Our starting design was a minibinder of 63 residues, and its target was a bacterial endonuclease.

Here is the target sequence: MSYYVYITSCTNHTLFYTGVTNNLIRRIFEHKNKITAGYTAKYNLDKLLYFEECEDPKSAIEREKQIKKYSQKKKIALIAKKNPGMDDLFDQILNW

And here is the starting binder: DKRMTIEEVKLFKRGNKYFFEAVAYVVDDEGNMERLGFRFEEEDKEAILEFAELAIDYLLSDQ

Backbone model:
């Protein structure tokens, strides 16, 4: 079982959502299809910009806590290390 | 310190899986609002309850 910390955004990258899940593909599919009502559906926060795999749920939760404390500039810097184009990564994880 | 507010907590069963979801938001020192969330799914009820406890403890510890 793999655990993921991930970051989604809207098209213009002005709003961010950080989440933890043990099923990244299903979770991003839910965001994109607005299956879960709320903030991410309201603001179309369905572009997957970043993800990290974690060994266990405690590590993933601690990592989300760290990322929550980041400024927006620091989140963008984190994303840019692996995703400098700010591309939606969803198609990439479908080919895992 | 940032202020964290729990917005939603759900635990439910669908088919043979249990799901836990929690959403919270935090307001930074500049007044910007950011949301964070947890979504776990497990076939084992005890496993999902353990994950829920970890997530809730984290959300409450930032008060």
């Amino acid at each position: 079982m793999s655990y993921y910390v991930y970051i989604t955004s809207c098209t213009n990258h002005t709003l961010f959502y950080t989440g933890v899940t043990n099923n990244l593909i299903r979770r991003i599919f839910e965001h994109k299809n607005k299956i879960t009502a709320g903030y991410t559906a309201k603001y179309n926060l369905d572009k997957l910009l970043y993800f990290e795999e974690c060994e266990d749920p405690k590590s993933a939760i601690e990592r989300e806590k760290q990322i929550k404390k980041y400024s927006q500039k620091k989140k963008i810097a984190l994303i840019a290390k692996k995703n400098p184009g700010m591309d939606d990564l969803f198609d990439q994880i479908l080919n895992w | 310190d940032k202020r964290m507010t729990i917005e939603e907590v759900k635990l439910f069963k669908r088919g043979n899986k249990y799901f836990f979801e929690a959403v919270a938001y935090v307001v930074d020192d500049e007044g910007n609002m950011e949301r964070l969330g947890f979504r776990f799914e497990e076939e084992d009820k005890e496993a999902i309850l353990e994950f829920a406890e970890l997530a809730i403890d984290y959300l409450l510890s930032d008060q």

Nothing you will hear was measured; every structure and every outcome was computed.

The binder laid its third strand alongside a target strand, pairing backbone to backbone with target T18 and V20. One end of the binder strand lay near target lysines K68 and K75, the other near target arginines R26 and R27. The binder's helix rested against target Y3, P57, I61 and K65. Each candidate was built on the best design so far, which I'll call the incumbent, and compared with it.

## Candidate 1: Y58K

Let's begin on the binder's helix, where Y58 leaned against target I61 and K65. Carrying Y58K, the modelled complex appeared less stable than the starting one, so the tyrosine stayed. This candidate could not be placed reliably, and I can't give you its contacts. Perhaps a lysine covered I61 poorly and was repelled by K65.

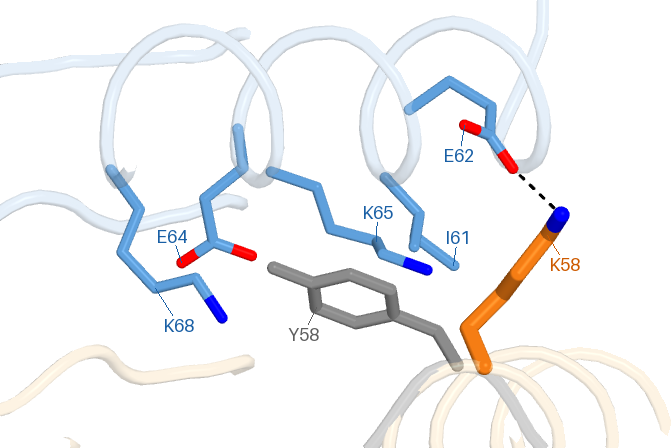
Y58K near target I61, K65 and K68, with the old side chain gray, the new one orange and target residues blue. The close-ups each come from a single predicted structure, whose polar contacts are dashed; the text follows the consensus of the predictions, so the two can differ.

## Candidate 2: Y25V

Binder Y25, on the second strand, had no lasting contact with the target. What Y25V did, basically, was boost predicted binding, and this became the incumbent. The valine made no lasting contact either. Elsewhere, binder K2 gained a hydrogen bond to the backbone of target Y70, but the contacts offer no direct explanation.

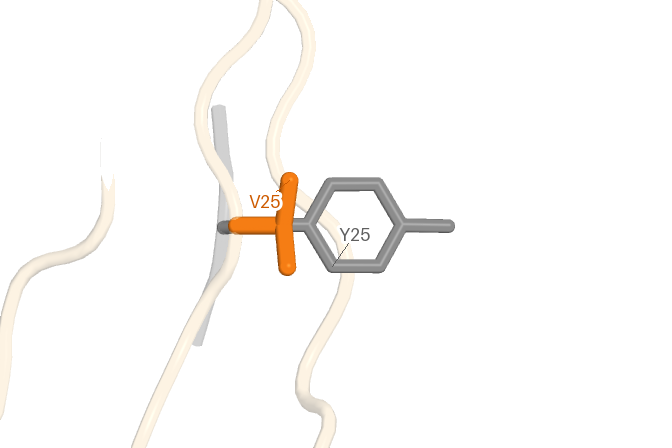
Y25V, with no target residue near enough to be drawn.

## Candidate 3: R35I

On the third strand, binder R35 lay against target Y17 and Y39 and paired its backbone with T18. R35I was predicted to be strongly affinity-enhancing, and it was carried forward.

The isoleucine kept those contacts and extended the backbone pairing to target F16. Around it, binder V25 now met target Y39, and binder M33 met target L15 and Y43. Isoleucine is hydrophobic and, being beta-branched, comfortable in a strand, so it probably suited both the aromatic patch and the pairing.

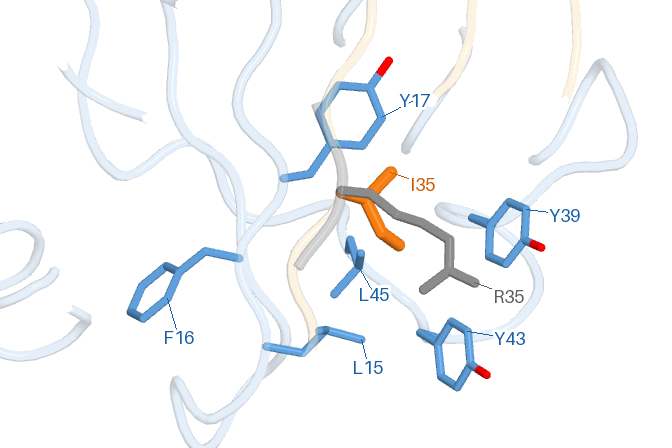
R35I among target L15, F16, Y17, Y39 and Y43.

## Candidate 4: R39D

Binder R39 had mixed company: it formed a salt bridge with target E30 but pressed against the positive R27. After R39D, the binder showed about the same computed affinity as the incumbent, which stayed. The aspartate formed salt bridges with target R26 and R27 and a hydrogen bond with T21, but now sat near the negative E30. The gains and losses may have cancelled.

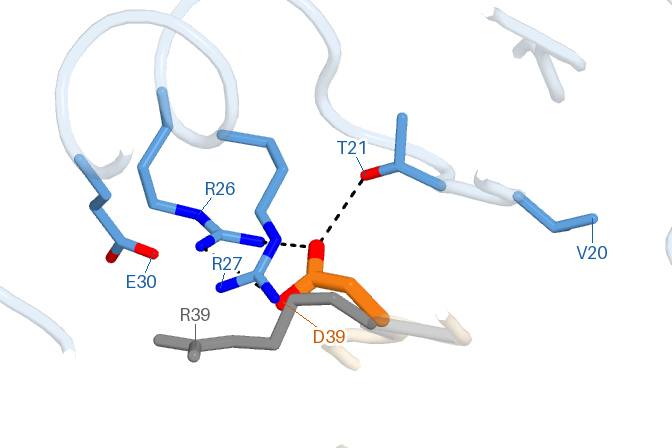
R39D beside target T21, R26, R27 and E30.

## Candidate 5: E7F

On the first strand, binder E7 rested against target Y39. Given E7F, the candidate was expected to fall short of the incumbent in binding, and it was dropped. The phenylalanine touched the same tyrosine and found no new partner, so the contacts leave this loss unexplained.

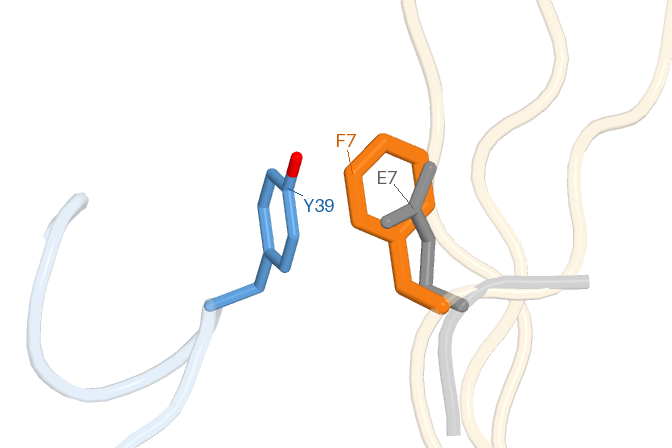
E7F next to target Y39.

## Candidate 6: G37E

Now to the middle of the paired strand, where binder G37 used its backbone to hydrogen-bond with target T18, V20 and E64. With G37E in place, the binder was predicted to bind far worse, and glycine stayed.

The new contacts looked attractive: hydrogen bonds to target Y6 and Y17, and a salt bridge with R27. The strand pairing survived too, although the bond to E64 went. My reading is that crowding a charged side chain into this spot cost more than those contacts repaid.

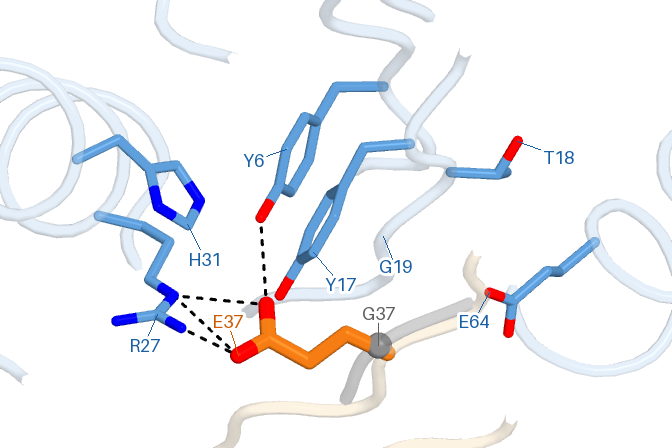
G37E with target Y6, Y17, T18, R27 and E64.

## Candidate 7: R39Q

Here binder R39, between target R27 and E30, gave way to a neutral side chain. Carrying R39Q, the modelled complex appeared about as stable as the incumbent, and the change was not kept. Glutamine preserved the backbone bonds and hydrogen-bonded to target Y6 and Y17. It shed both the repulsion from R27 and the salt bridge to E30, plausibly another even trade.

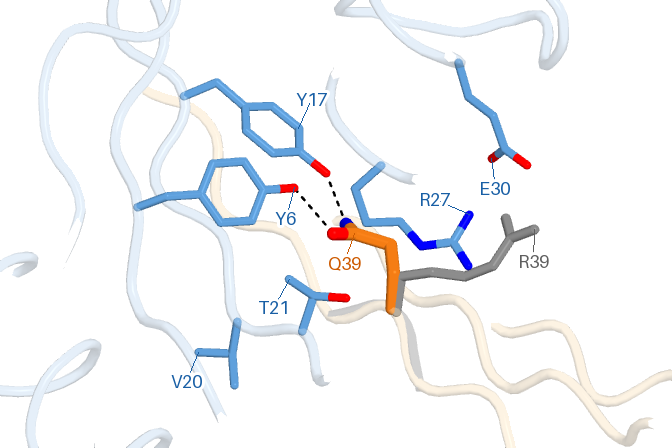
R39Q with target Y6, Y17, R27 and E30.

## Candidate 8: E42N

Toward the end of the third strand, binder E42 made a hydrogen bond to target N22. What E42N did was leave predicted binding essentially as it was, so the incumbent stood. The asparagine lost that bond and only grazed target M1, which suggests the bond was worth little.

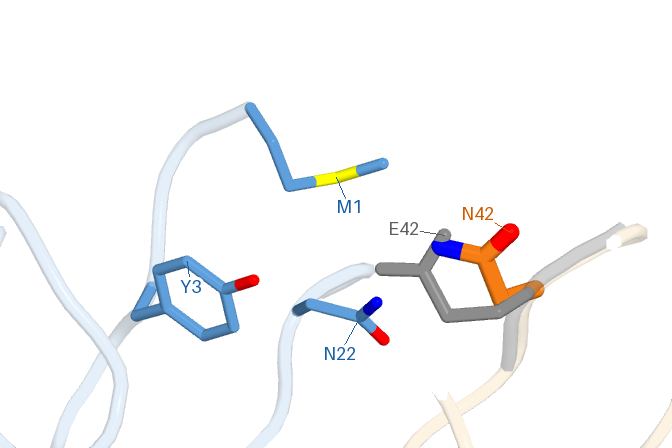
E42N near target M1, Y3 and N22.

## Candidate 9: R39D and D62E

Binder R39 still faced target R27 and E30, while binder D62, on the helix, formed a salt bridge with target K68. The pair R39D and D62E was predicted to be affinity-enhancing, and both changes entered the incumbent.

D39 again bridged to target R26 and R27, E62 kept the bridge to K68, and binder F19 came against target R26. Remember that R39D alone had made no clear difference. The longer glutamate may have reached its lysine more comfortably, but without D62E alone we can't separate its effect from that of the combination.

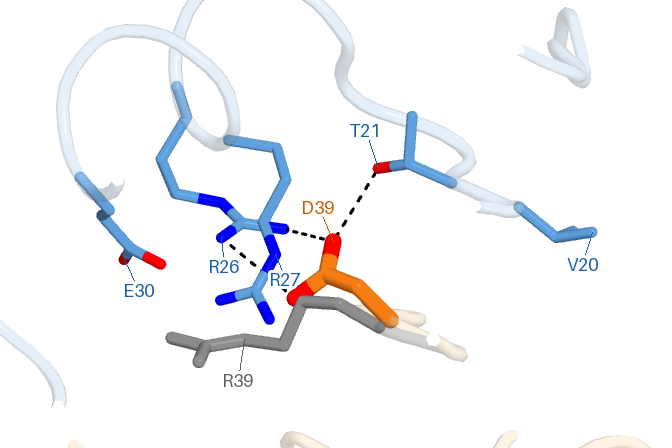
R39D with target V20, T21, R26, R27 and E30.

## Candidate 10: E42G and E62Y

By now binder E42 only brushed target M1, Y3 and N22, while binder E62 held its salt bridge to target K68. After E42G and E62Y, the binder showed a loss in computed affinity, and neither was kept. The glycine had no stable contact, and the tyrosine scarcely reached K68. Losing the salt bridge is a plausible cause, though glycine could also have loosened the strand.

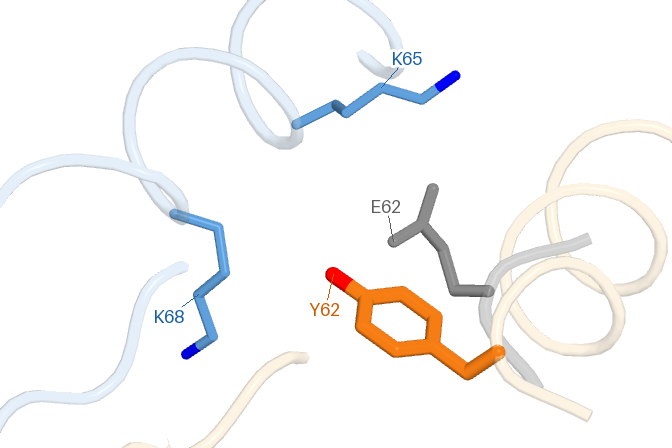
E62Y beside target K65 and K68.

## Candidate 11: G37D

Binder G37 still made its backbone bonds to target T18, V20 and E64. Given G37D, the candidate was expected to fall far short of the incumbent in binding, and it was set aside. Like glutamate, aspartate reached target Y6, Y17 and R27 and gave up the bond to E64. A shorter acid apparently fitted no better.

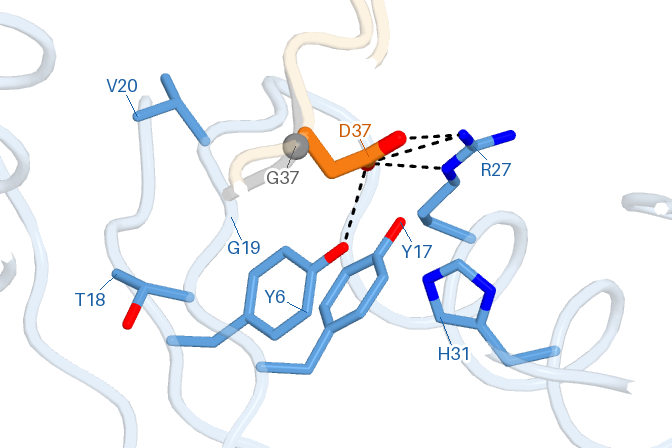
G37D among target Y6, Y17, T18, V20 and R27.

## Candidate 12: Y58I

Back on the helix, binder Y58 spanned target I61 and K65. With Y58I in place, the binder was predicted to bind worse, so the incumbent remained. Isoleucine held on to I61 but no longer touched K65. Together with the lysine result, this suggests that the broad ring mattered because it covered both residues.

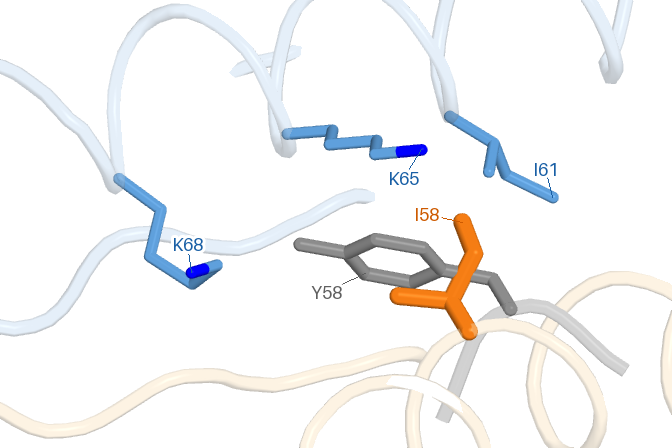
Y58I facing target I61, K65 and K68.

## Candidate 13: E34V and L36Y

Binder E34 formed a salt bridge with target K75, and binder L36 nestled against target E64 and K68. Carrying E34V and L36Y, the modelled complex appeared roughly as stable as the incumbent, and neither change went forward.

The valine traded the salt bridge for contact with target K68, while the tyrosine kept leucine's partners and added T18. Binder K2 lost its hydrogen bonds to the target backbone. Extra packing may have offset the lost polar contacts.

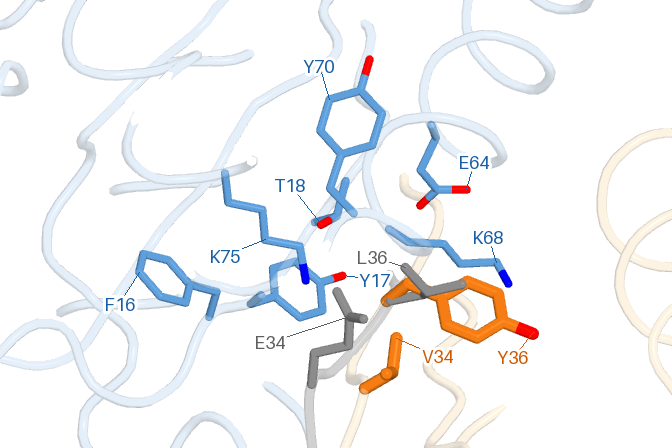
L36Y and E34V with target T18, E64, K68 and K75.

## Candidate 14: G37E

Glutamate came up again for binder G37, the backbone partner of target T18, V20 and E64, now in a binder carrying D39 and E62. What G37E did here was sharply reduce predicted binding, and it was discarded. It hydrogen-bonded to target Y6 and H31 and bridged to R27, but the E64 bond vanished again. The partners differed a little; the likely problem of fit was the same.

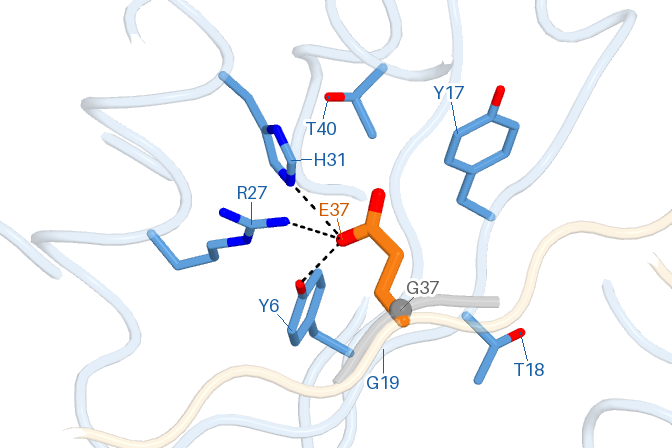
G37E near target Y6, Y17, R27 and H31.

## Candidate 15: F51L

In the incumbent, F51 on the binder's helix touched target P57. F51L came out as affinity-enhancing in the predictions, and it was adopted. The leucine reached both target Y3 and P57, and the backbone of binder D39 regained a hydrogen bond to target T21. A smaller, more flexible hydrophobic side chain may have settled more easily into this corner.

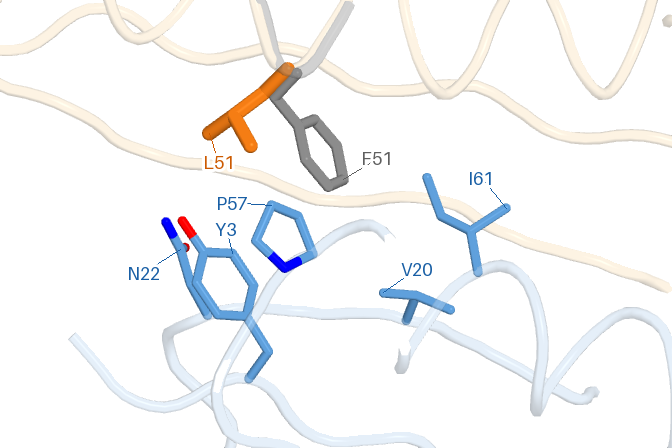
F51L with target Y3, P57 and I61.

## Candidate 16: G37D

With L51 now on board, aspartate again replaced binder G37, whose backbone bonded to target T18, V20 and E64. After G37D, the binder showed a large loss in computed affinity, and glycine was retained. Once more, contacts with target Y6, Y17 and R27 appeared and the E64 bond disappeared. Only acids were tried here, so we can't tell whether bulk or charge did more harm.

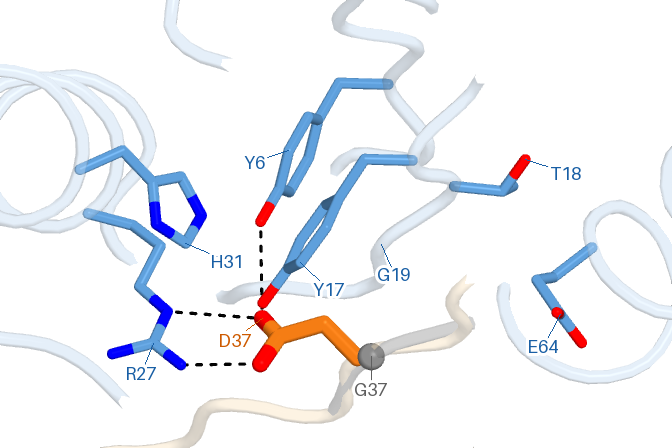
G37D beside target Y6, Y17, R27 and E64.

## Candidate 17: F19Y

On the second strand, binder F19 lay against target R26. Given F19Y, the candidate was expected to roughly equal the incumbent in binding, and phenylalanine stayed. Tyrosine made the same contact, so the ring probably did the work, with little help from the hydroxyl.

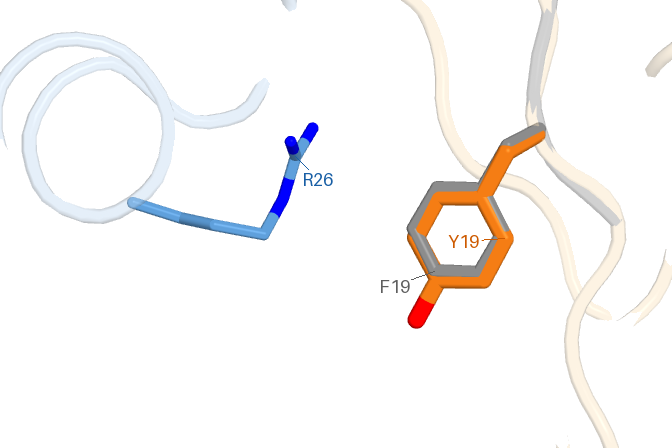
F19Y next to target R26.

## Candidate 18: L36A and L51Y

Binder L36 sat against target E64 and K68, and binder L51 against target Y3 and P57. With L36A and L51Y in place, the binder was predicted to bind far worse, and both leucines stayed.

Alanine made only glancing contact. Tyrosine kept leucine's partners and added a hydrogen bond to target Y3, but binder G37 and D39 lost their backbone bonds to target E64 and T21, respectively. A gap at position 36, crowding at 51, or both could have unsettled the strand.

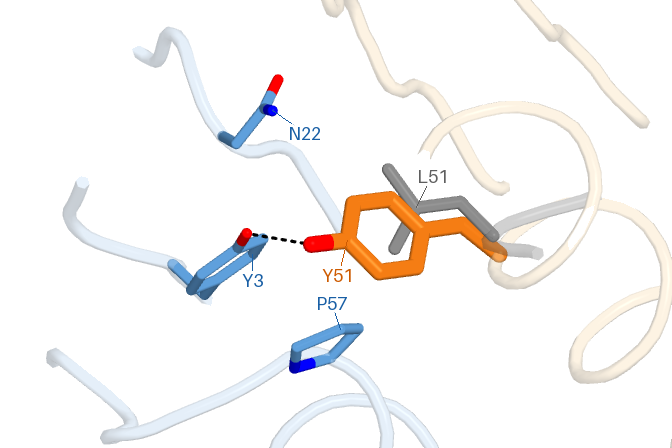
L51Y near target Y3, N22 and P57.

## What the predictions favored

The best design overall was candidate 15, carrying Y25V, R35I, R39D, F51L and D62E. It was predicted to bind far better than the start, and its interface was modelled with confidence.

Here is its sequence: DKRMTIEEVKLFKRGNKYFFEAVAVVVDDEGNMEILGFDFEEEDKEAILELAELAIDYLLSEQ

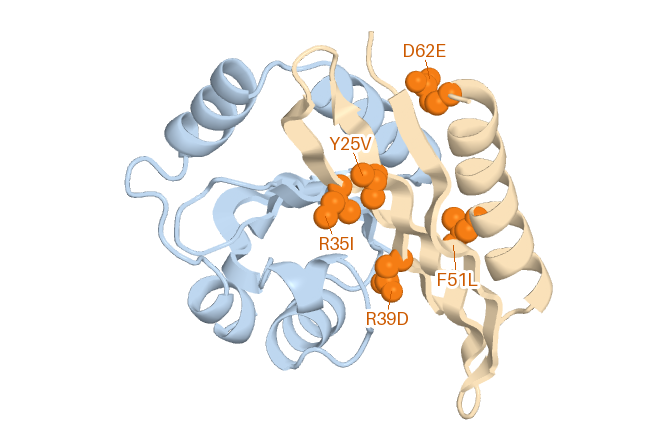
The whole final complex, with the target pale blue, the binder pale orange and side chains that differ from the start as orange spheres.

So what did this target want? The predictions favored a binder strand paired along target F16 through N22, with glycine at binder position 37. They favored hydrophobic side chains around it, notably isoleucine at 35 against target Y17 and Y39. Binder L36, F38 and F40 completed that surface, though the two phenylalanines were never varied. Nearby, valine was preferred to tyrosine at 25.

On the binder's helix, the predictions favored leucine at 51 against target Y3 and P57, and tyrosine at 58 across target I61 and K65. Aspartate at 39 and glutamate at 62 helped as a pair, the first facing target R26 and R27, the second K68. Modest swaps at binder positions 19 and 42 mattered little.

Above all, the predictions argued against an acid at 37, however appealing its new contacts looked. They also disfavored lysine or isoleucine at 58, phenylalanine at 7, alanine at 36 combined with tyrosine at 51, and glycine at 42 combined with tyrosine at 62.